# Fitting an antibody to a glyoxalase-like domain

A tryptophan sits among methionines on the strands of our target, a glyoxalase-like domain protein from Actinomycetes. Loops rich in aspartate and proline complete the site. The binder is an antibody Fv, numbered sequentially along each chain.

Target: MALKLTMIYQPVADLDRAVTFYRDTLGWDEAWRMGDTTAAFKIPDSEIEVMLDIPTDDPHGQSGFYEVADVDAYFAEKKDSVDFVVQPMDLPPIRYAAFKDPDGNVFRIYHSTDEAPEG

Starting design: VH: QVQLVQSGAEVKKPGSSVKVSCKASGGTDVAVIYSWVRQAPGQGLEYLGEVDTVTDRTNYNKKFKGRVTITADKSTSTAYMELSSLRSEDTAVYYCARTDYIIPAFSSPFDYWGQGTMVTVSS VL: DVVMTQSPLSLPVTLGQPASISCRSSQSLVVGFNFSALNWFQQRPGQSPRRLIYKVSYRSSGVPDRFSGSGSGTDFTLKISRVEAEDVGVYYCMQDTQLPYTFGQGTKLEIK

Computed backbone of the complex, before any changes:
Amino acid sequence: MALKLTMIYQPVADLDRAVTFYRDTLGWDEAWRMGDTTAAFKIPDSEIEVMLDIPTDDPHGQSGFYEVADVDAYFAEKKDSVDFVVQPMDLPPIRYAAFKDPDGNVFRIYHSTDEAPEG
Amino acid sequence: QVQLVQSGAEVKKPGSSVKVSCKASGGTDVAVIYSWVRQAPGQGLEYLGEVDTVTDRTNYNKKFKGRVTITADKSTSTAYMELSSLRSEDTAVYYCARTDYIIPAFSSPFDYWGQGTMVTVSS
Amino acid sequence: DVVMTQSPLSLPVTLGQPASISCRSSQSLVVGFNFSALNWFQQRPGQSPRRLIYKVSYRSSGVPDRFSGSGSGTDFTLKISRVEAEDVGVYYCMQDTQLPYTFGQGTKLEIK
Repeated sequence: MALKLTMIYQPVADLDRAVTFYRDTLGWDEAWRMGDTTAAFKIPDSEIEVMLDIPTDDPHGQSGFYEVADVDAYFAEKKDSVDFVVQPMDLPPIRYAAFKDPDGNVFRIYHSTDEAPEG
Repeated sequence: QVQLVQSGAEVKKPGSSVKVSCKASGGTDVAVIYSWVRQAPGQGLEYLGEVDTVTDRTNYNKKFKGRVTITADKSTSTAYMELSSLRSEDTAVYYCARTDYIIPAFSSPFDYWGQGTMVTVSS
Repeated sequence: DVVMTQSPLSLPVTLGQPASISCRSSQSLVVGFNFSALNWFQQRPGQSPRRLIYKVSYRSSGVPDRFSGSGSGTDFTLKISRVEAEDVGVYYCMQDTQLPYTFGQGTKLEIK
């Protein structure tokens, strides 16, 4: 099952300071924001965005968000050979899991769930 | 299941301060945002600000800039909101609300609400 | 600040009939992963608010399926397919894209 990188995920200690850096120092365009926790910037000449988030406890650190066709199927296929640090779970509007490579680098995988009601 | 219990009603004079507490029970206190929202009698809801327990970051509605201080004590699972230089228009029910998150970008605001604390400011 | 405008502000409804509440934002609420940061809260008389719906259309735990949300961008709707007596109260939309978070004016739902 193929993984498609869609988002670079970067935990930041101070979101306002980080936003100032990406917006003012790098001159990148802000793509979207969510509250006091998250900001995203367009990477120039790329379809991939950088998503800046306040830190979490586990898993943590810089990583990618990779779209897969089906998180549960990917987990079932790989669970006996891959260290899943987060088993499949709902995080609307996505279904989400995470695993580590042998050096502890995190892969965050997801697929979009149906979020819109009819009409 | 998280419950939020707020301190009791208060009657205050103009120019004084009030500090309202909000104690959480029934959940794990890991990645949490405590927020405060008020409602004047017969009126709608107004956001005051919040504190994040992972980073200790606060944010305040600019309308209350300099008058609102929001803190959290992780060891007691208790959030506090202090409003200073009280005016009669600060008479309202003050609600605490809590957002639990795993990945902040996918959090959804105000999972849990306290019962509210009536603060009356009168001379 | 993002301005949230609700319509109607007063909504008398016959028991068992549908109800619909509109919410409009002064700017787009679209965020990443193709959703909008729009929430609905219910406040029953004498009670604290509770969240009904988040991210436009996702019901909070314990919210009956007669409540549904729709919309995108700047225009959003809360629908109740069959109003029950317990649905009396004030309904608020709220955006969480930008601080300060802002609420609509509220829609008071009453049984005729």

Every structure here is a computed model, and every binding outcome is a prediction rather than a measurement. Each candidate is built on the reference, the best design so far, and compared with it. Its substitutions carry forward only if it becomes the new reference.

## Aromatic rings around the target's P92 and P93

How would binding shift if the binder took on light-chain A37I and Y58N? It is predicted to weaken. The isoleucine reaches target M34, but light-chain V31 and F35 lose touch with that methionine. The asparagine keeps target P92 while giving up P93, E115 and hydrogen bonds to T113 and the D114 backbone. Either substitution could be responsible.

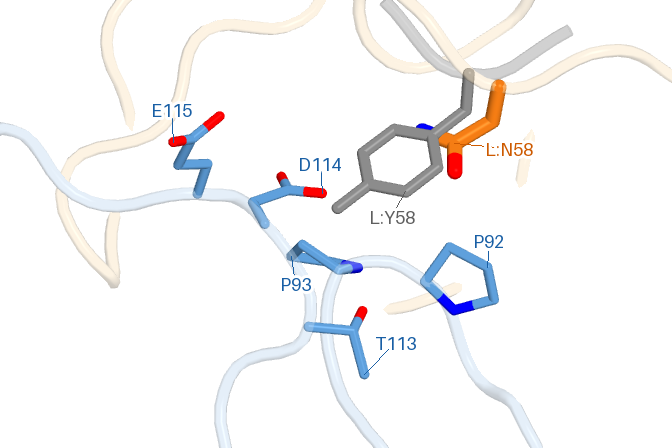
Light-chain Y58N, with the old side chain gray, the new one orange, and target P92, P93 and T113 to E115 blue. These views use one predicted model apiece and draw its polar contacts as dashes; the text counts only contacts that most of the models share.

Would ordering heavy-chain Y101D and F106Q give me a better binder? No, the prediction is a far worse one. The original rings meet target I54 and the greasy cluster of F65, L91, P93 and I94, respectively. This candidate cannot be placed reliably on the target, so lost hydrophobic packing is only a plausible explanation.

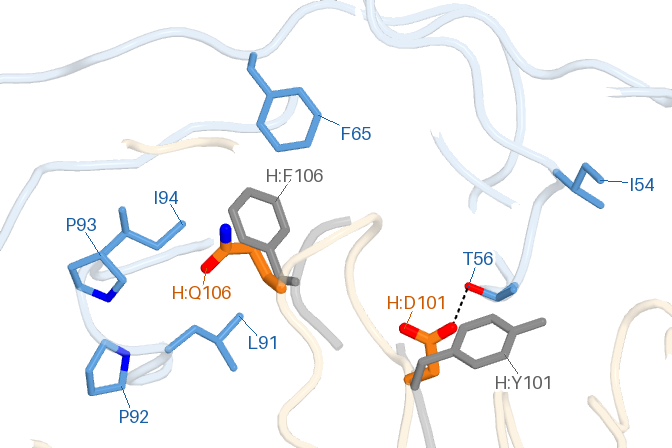
Heavy-chain Y101D and F106Q with target I54, F65, L91, P93 and I94.

What is the expected outcome of light-chain F35H? Probably improved binding, making this the new reference. Phenylalanine touches target M34 and P93, whereas the smaller, more polar histidine keeps only P93. The contacts do not explain the gain.

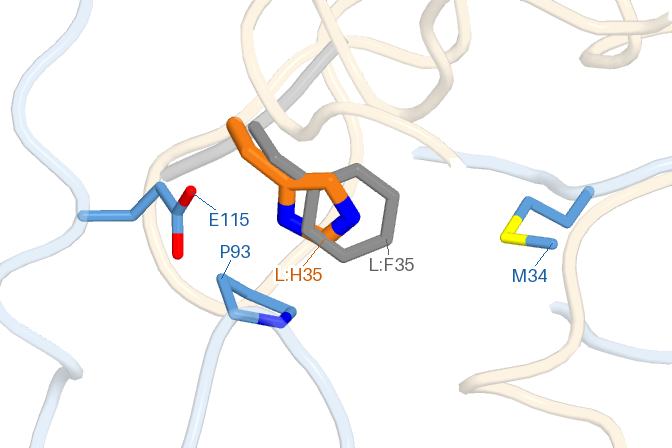
Light-chain F35H beside target M34, P93 and E115.

## The target's D36 loop and neighbouring strands

Suppose someone swapped in heavy-chain N59H. Would that be an upgrade? No, it is predicted to be a wash. Asparagine and histidine both hydrogen-bond to target D36, apparently doing the same job.

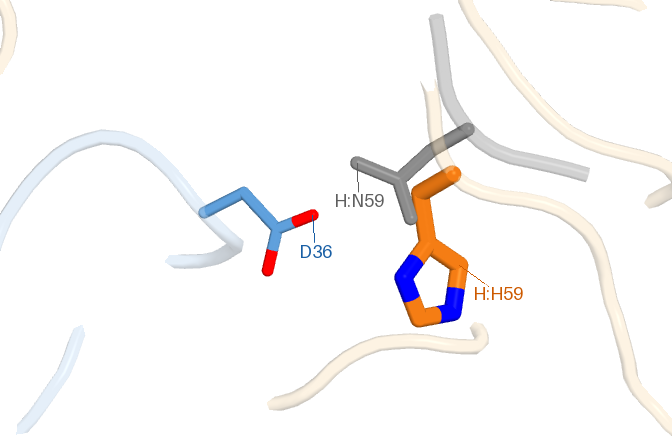
Heavy-chain N59H beside target D36.

If the reference acquired heavy-chain P104H and A105I, which way would binding move? Upward, the models suggest, and both substitutions carry forward. Position 104 trades target D53, I54 and T56 for T37. Position 105 keeps target M51, loses T38 and a backbone hydrogen bond to D53, and gains W32 and M34. Covering those hydrophobic side chains may outweigh the losses, including some at neighbouring binder residues, but neither substitution is tested alone.

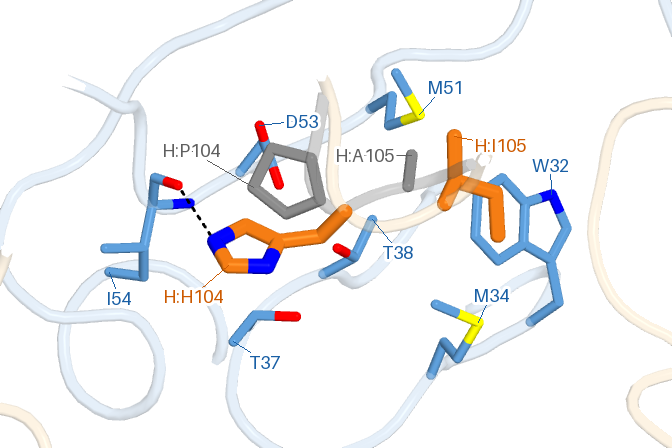
Heavy-chain P104H and A105I among target W32, M34, T37, M51 and D53.

How would binding shift with light-chain F33I? It is predicted to weaken sharply. Phenylalanine spans target M7, M51, F65 and Y110, while isoleucine reaches only Y110. Heavy-chain I103 picks up target F65, but a short, branched side chain seems unable to fill the space the ring leaves.

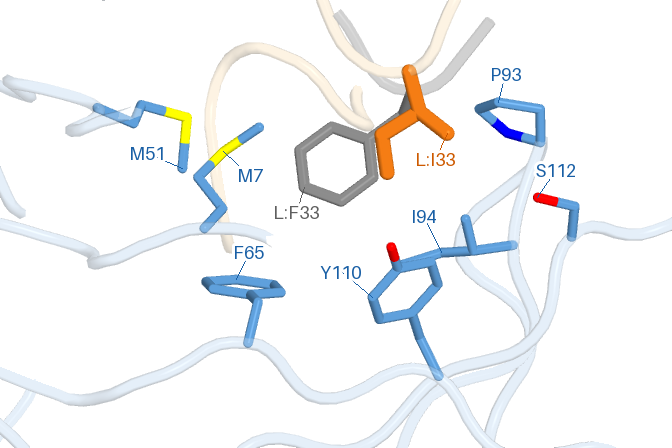
Light-chain F33I among target M7, M51, F65 and Y110.

Would ordering heavy-chain R57K give me a better binder? No, a worse one is expected. Lysine preserves the salt bridge to target D36 but loses arginine's close fit against D36 and T37. In this setting, arginine's broad, flat tip may contribute something beyond charge.

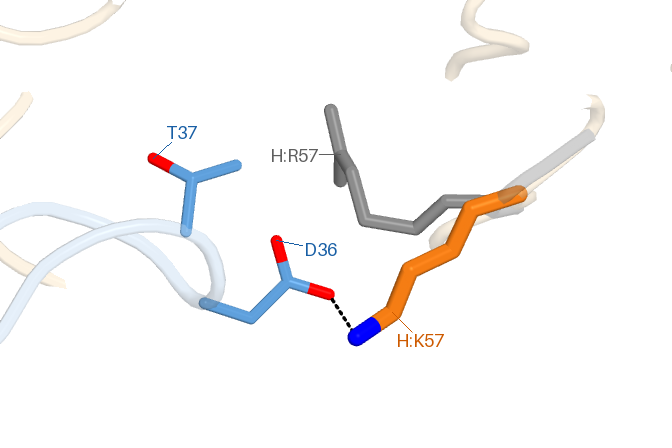
Heavy-chain R57K beside target D36 and T37.

## The hydrophobic patch and its rim

What is the expected outcome of heavy-chain F106E with light-chain L99N? Probably much diminished binding. Glutamate retains target L91 and I94 but loses F65 and P93, and asparagine lets go of target G35 and D36. Putting a charge against a hydrophobic surface is probably costly, though the missing leucine may matter too.

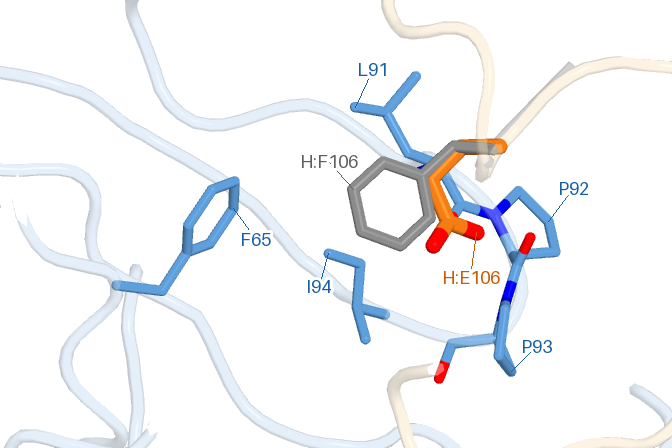
Heavy-chain F106E with target F65 and L91 to I94.

Suppose someone swapped in light-chain Y54A. Would that be an upgrade? No, predicted binding is about the same. This framework tyrosine rests against target P92, and alanine makes no lasting contact, so that touch appears dispensable.

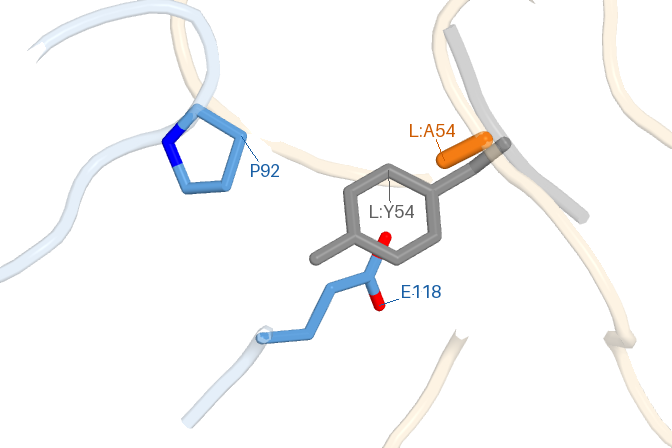
Light-chain Y54A with target P92 and E118.

If the reference acquired light-chain G32A, F33L and L99H, which way would binding move? Steeply downward, by prediction. Alanine firms up a glancing contact with target W32, but leucine keeps only M7 and Y110, losing M51 and F65. Histidine merely grazes target G35 and D36. The result echoes light-chain F33I, although the blame here cannot be divided.

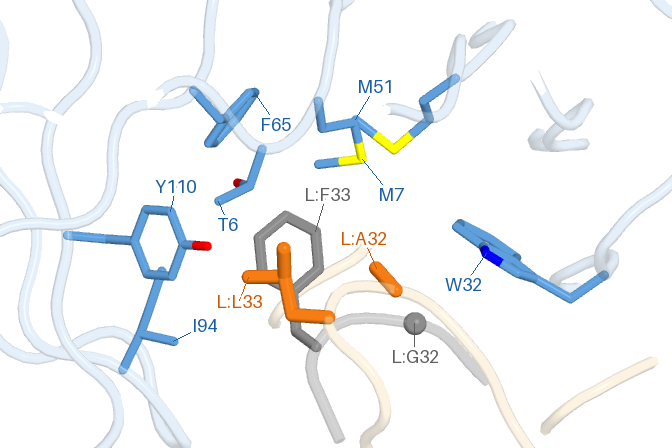
Light-chain G32A and F33L among target M7, W32, M51, F65 and Y110.

## Along the target's W32 strand

How would binding shift with heavy-chain S108D plus light-chain H35F and T97L? It is predicted to strengthen, and this becomes the reference. Heavy-chain position 108 has no stable target contact before or after. The restored phenylalanine touches target P93, as histidine does. Leucine keeps the backbone-to-backbone hydrogen bond with target G35 but drops threonine's bond to the R33 backbone. Nothing in these contacts accounts for the improvement.

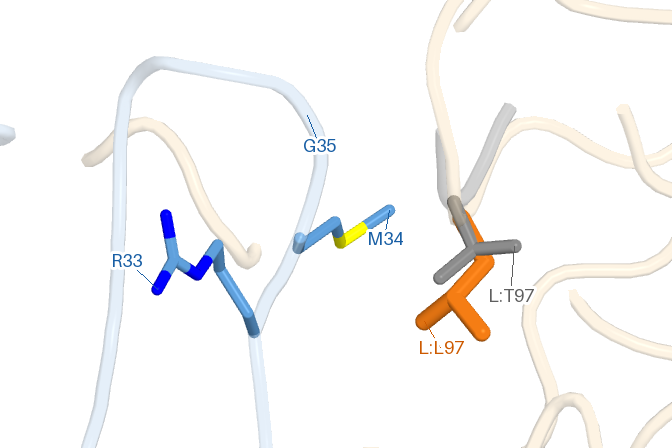
Light-chain T97L alongside target R33, M34 and G35.

Would ordering light-chain V30Y and G32W give me a better binder? No, the models point to a worse one. Both original residues only brush target W32. The tyrosine finds no steady partner, while the new tryptophan reaches target M7 and F65. Light-chain F33 loses target M7 at the same time, which suggests competition for space.

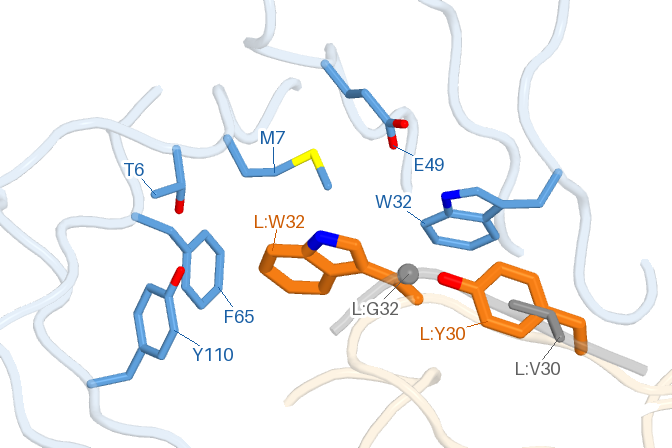
Light-chain V30Y and G32W with target M7, W32, F65 and Y110.

## The target's I54 loop and C-terminal tail

What is the expected outcome of heavy-chain H104W with light-chain L99Y? Probably diminished binding. In the current reference, the histidine nestles against target T37, D53, I54 and T56 and hydrogen-bonds to the I54 backbone. Tryptophan retains only T37. The tyrosine preserves leucine's contacts with target G35 and D36, so the heavy-chain substitution is the likelier cause, though it is not isolated.

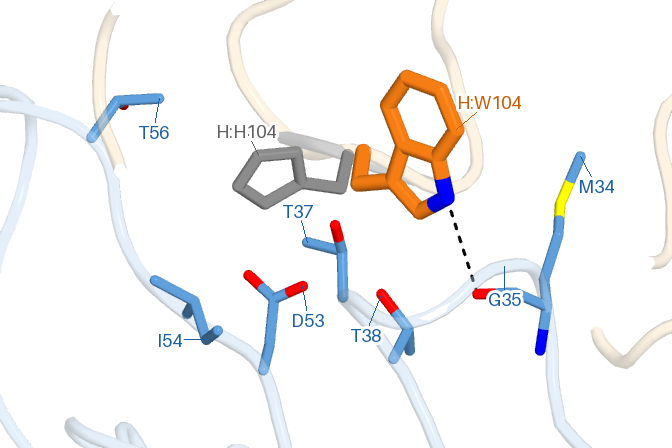
Heavy-chain H104W with target T37, D53, I54 and T56.

Suppose someone swapped in heavy-chain I102S and H104N with light-chain Y54I. Would that be an upgrade? No, a predicted downgrade. Serine exchanges contact with target M89 for a backbone hydrogen bond to T56. Asparagine bonds to target D53 but loses I54 and T56, while the light-chain isoleucine still meets target P92. The new hydrogen bonds apparently do not repay what is lost.

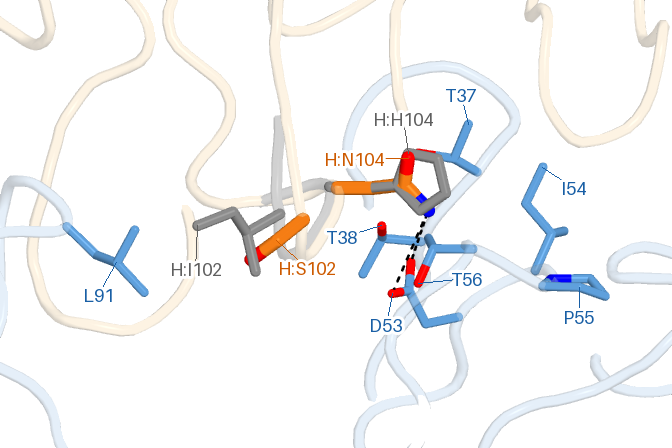
Heavy-chain I102S and H104N with target T37 and D53 to T56.

If the reference acquired heavy-chain I105L and light-chain Y58I, which way would binding move? Probably nowhere, as the prediction stays flat. Leucine keeps target W32 and exchanges M51 for M34. The light-chain isoleucine holds target P92 and P93 but gives up E115, A116 and the T113 hydrogen bond. Those tail contacts may matter little, unless the substitutions offset each other.

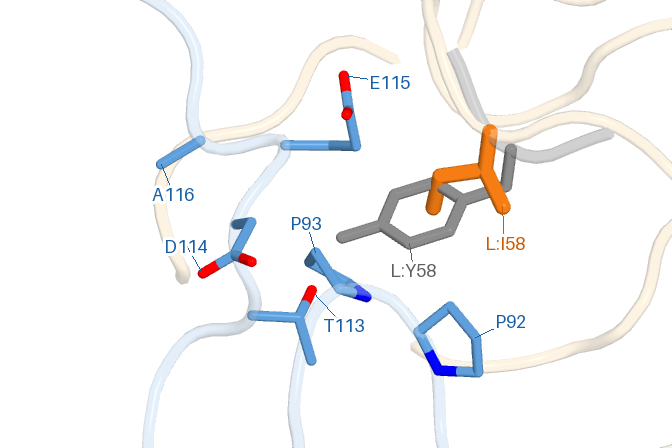
Light-chain Y58I with target P92, P93 and T113 to A116.

How would binding shift if the binder took on heavy-chain H104I? It is expected to weaken. Isoleucine touches only target T37, losing D53, I54, T56 and the hydrogen bond to the I54 backbone. Because this substitution stands alone, it is good evidence that histidine's compact, polar ring suits this loop.

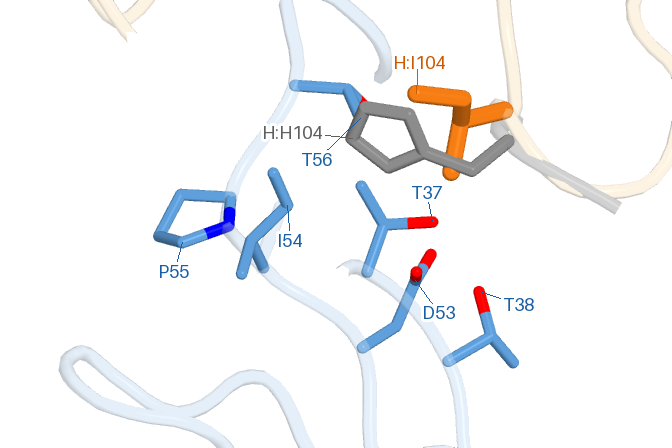
Heavy-chain H104I with target T37 and D53 to T56.

Would ordering heavy-chain R57K with light-chain Y58F give me a better binder? No, an equivalent one is predicted. Lysine loses target I54 but keeps the D36 salt bridge, and this time it also lies against D36 and bonds to its backbone. Phenylalanine loses the hydrogen bond to target T113 yet covers P92, P93 and T113 to A116. Either feature might explain why lysine is tolerated here, as might the changed reference.

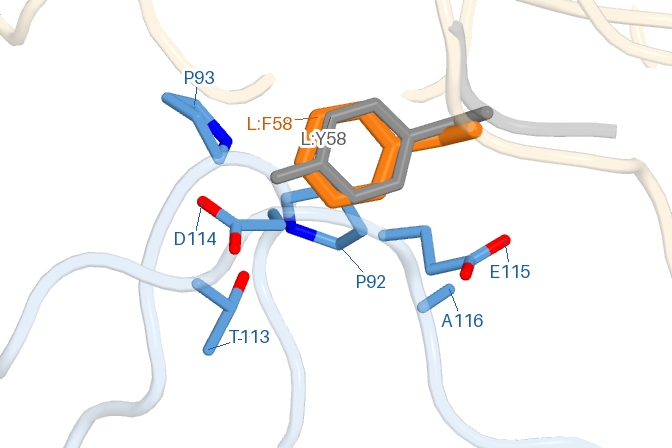
Light-chain Y58F with target P92, P93 and T113 to A116.

## The whole interface

The best design is the candidate that brings in heavy-chain S108D with light-chain H35F and T97L, and its predicted binding is far better than the start's. With light-chain position 35 back to phenylalanine, its net substitutions are heavy-chain P104H, A105I and S108D and light-chain T97L. Its interface is modelled with confidence.

Final design: VH: QVQLVQSGAEVKKPGSSVKVSCKASGGTDVAVIYSWVRQAPGQGLEYLGEVDTVTDRTNYNKKFKGRVTITADKSTSTAYMELSSLRSEDTAVYYCARTDYIIHIFSDPFDYWGQGTMVTVSS VL: DVVMTQSPLSLPVTLGQPASISCRSSQSLVVGFNFSALNWFQQRPGQSPRRLIYKVSYRSSGVPDRFSGSGSGTDFTLKISRVEAEDVGVYYCMQDLQLPYTFGQGTKLEIK

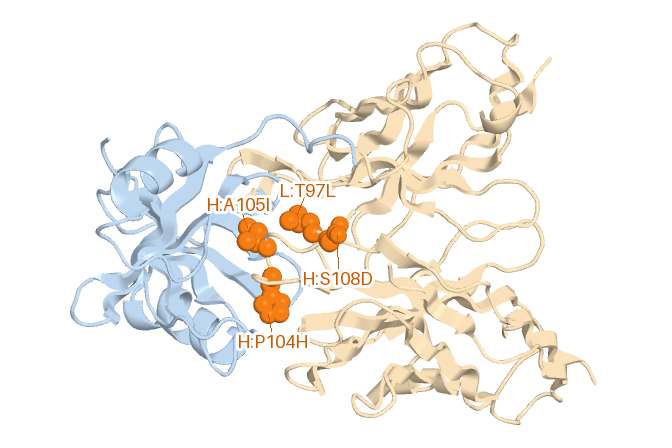
The final complex, with the target pale blue, the binder pale orange and side chains that differ from the start as orange spheres.

So what does this target want? The predictions favor phenylalanines on its hydrophobic patch: light-chain F33 against target M7, M51, F65 and Y110, and heavy-chain F106 against target F65, L91, P93 and I94. Every candidate that replaces either ring fares far worse, although only light-chain F33 is tested alone.

Nearby, they favor histidine at heavy-chain 104 for the target's I54 loop, and isoleucine or perhaps leucine at heavy-chain 105 for target W32. Target D36 pairs with a positive charge at heavy-chain 57, where arginine is the safer choice, and a hydrogen-bonding side chain at heavy-chain 59. Target G35 meets the backbone of light-chain 97 and the leucine at light-chain 99. The rim looks more forgiving: light-chain 54 can shrink to alanine, and light-chain 58 seems to accept hydrophobic side chains that cover both target prolines.

The predictions argue against trading the central phenylalanines for aliphatic or polar residues, crowding light-chain F33 with bulky neighbours, and replacing heavy-chain H104 with a side chain that lets go of target I54.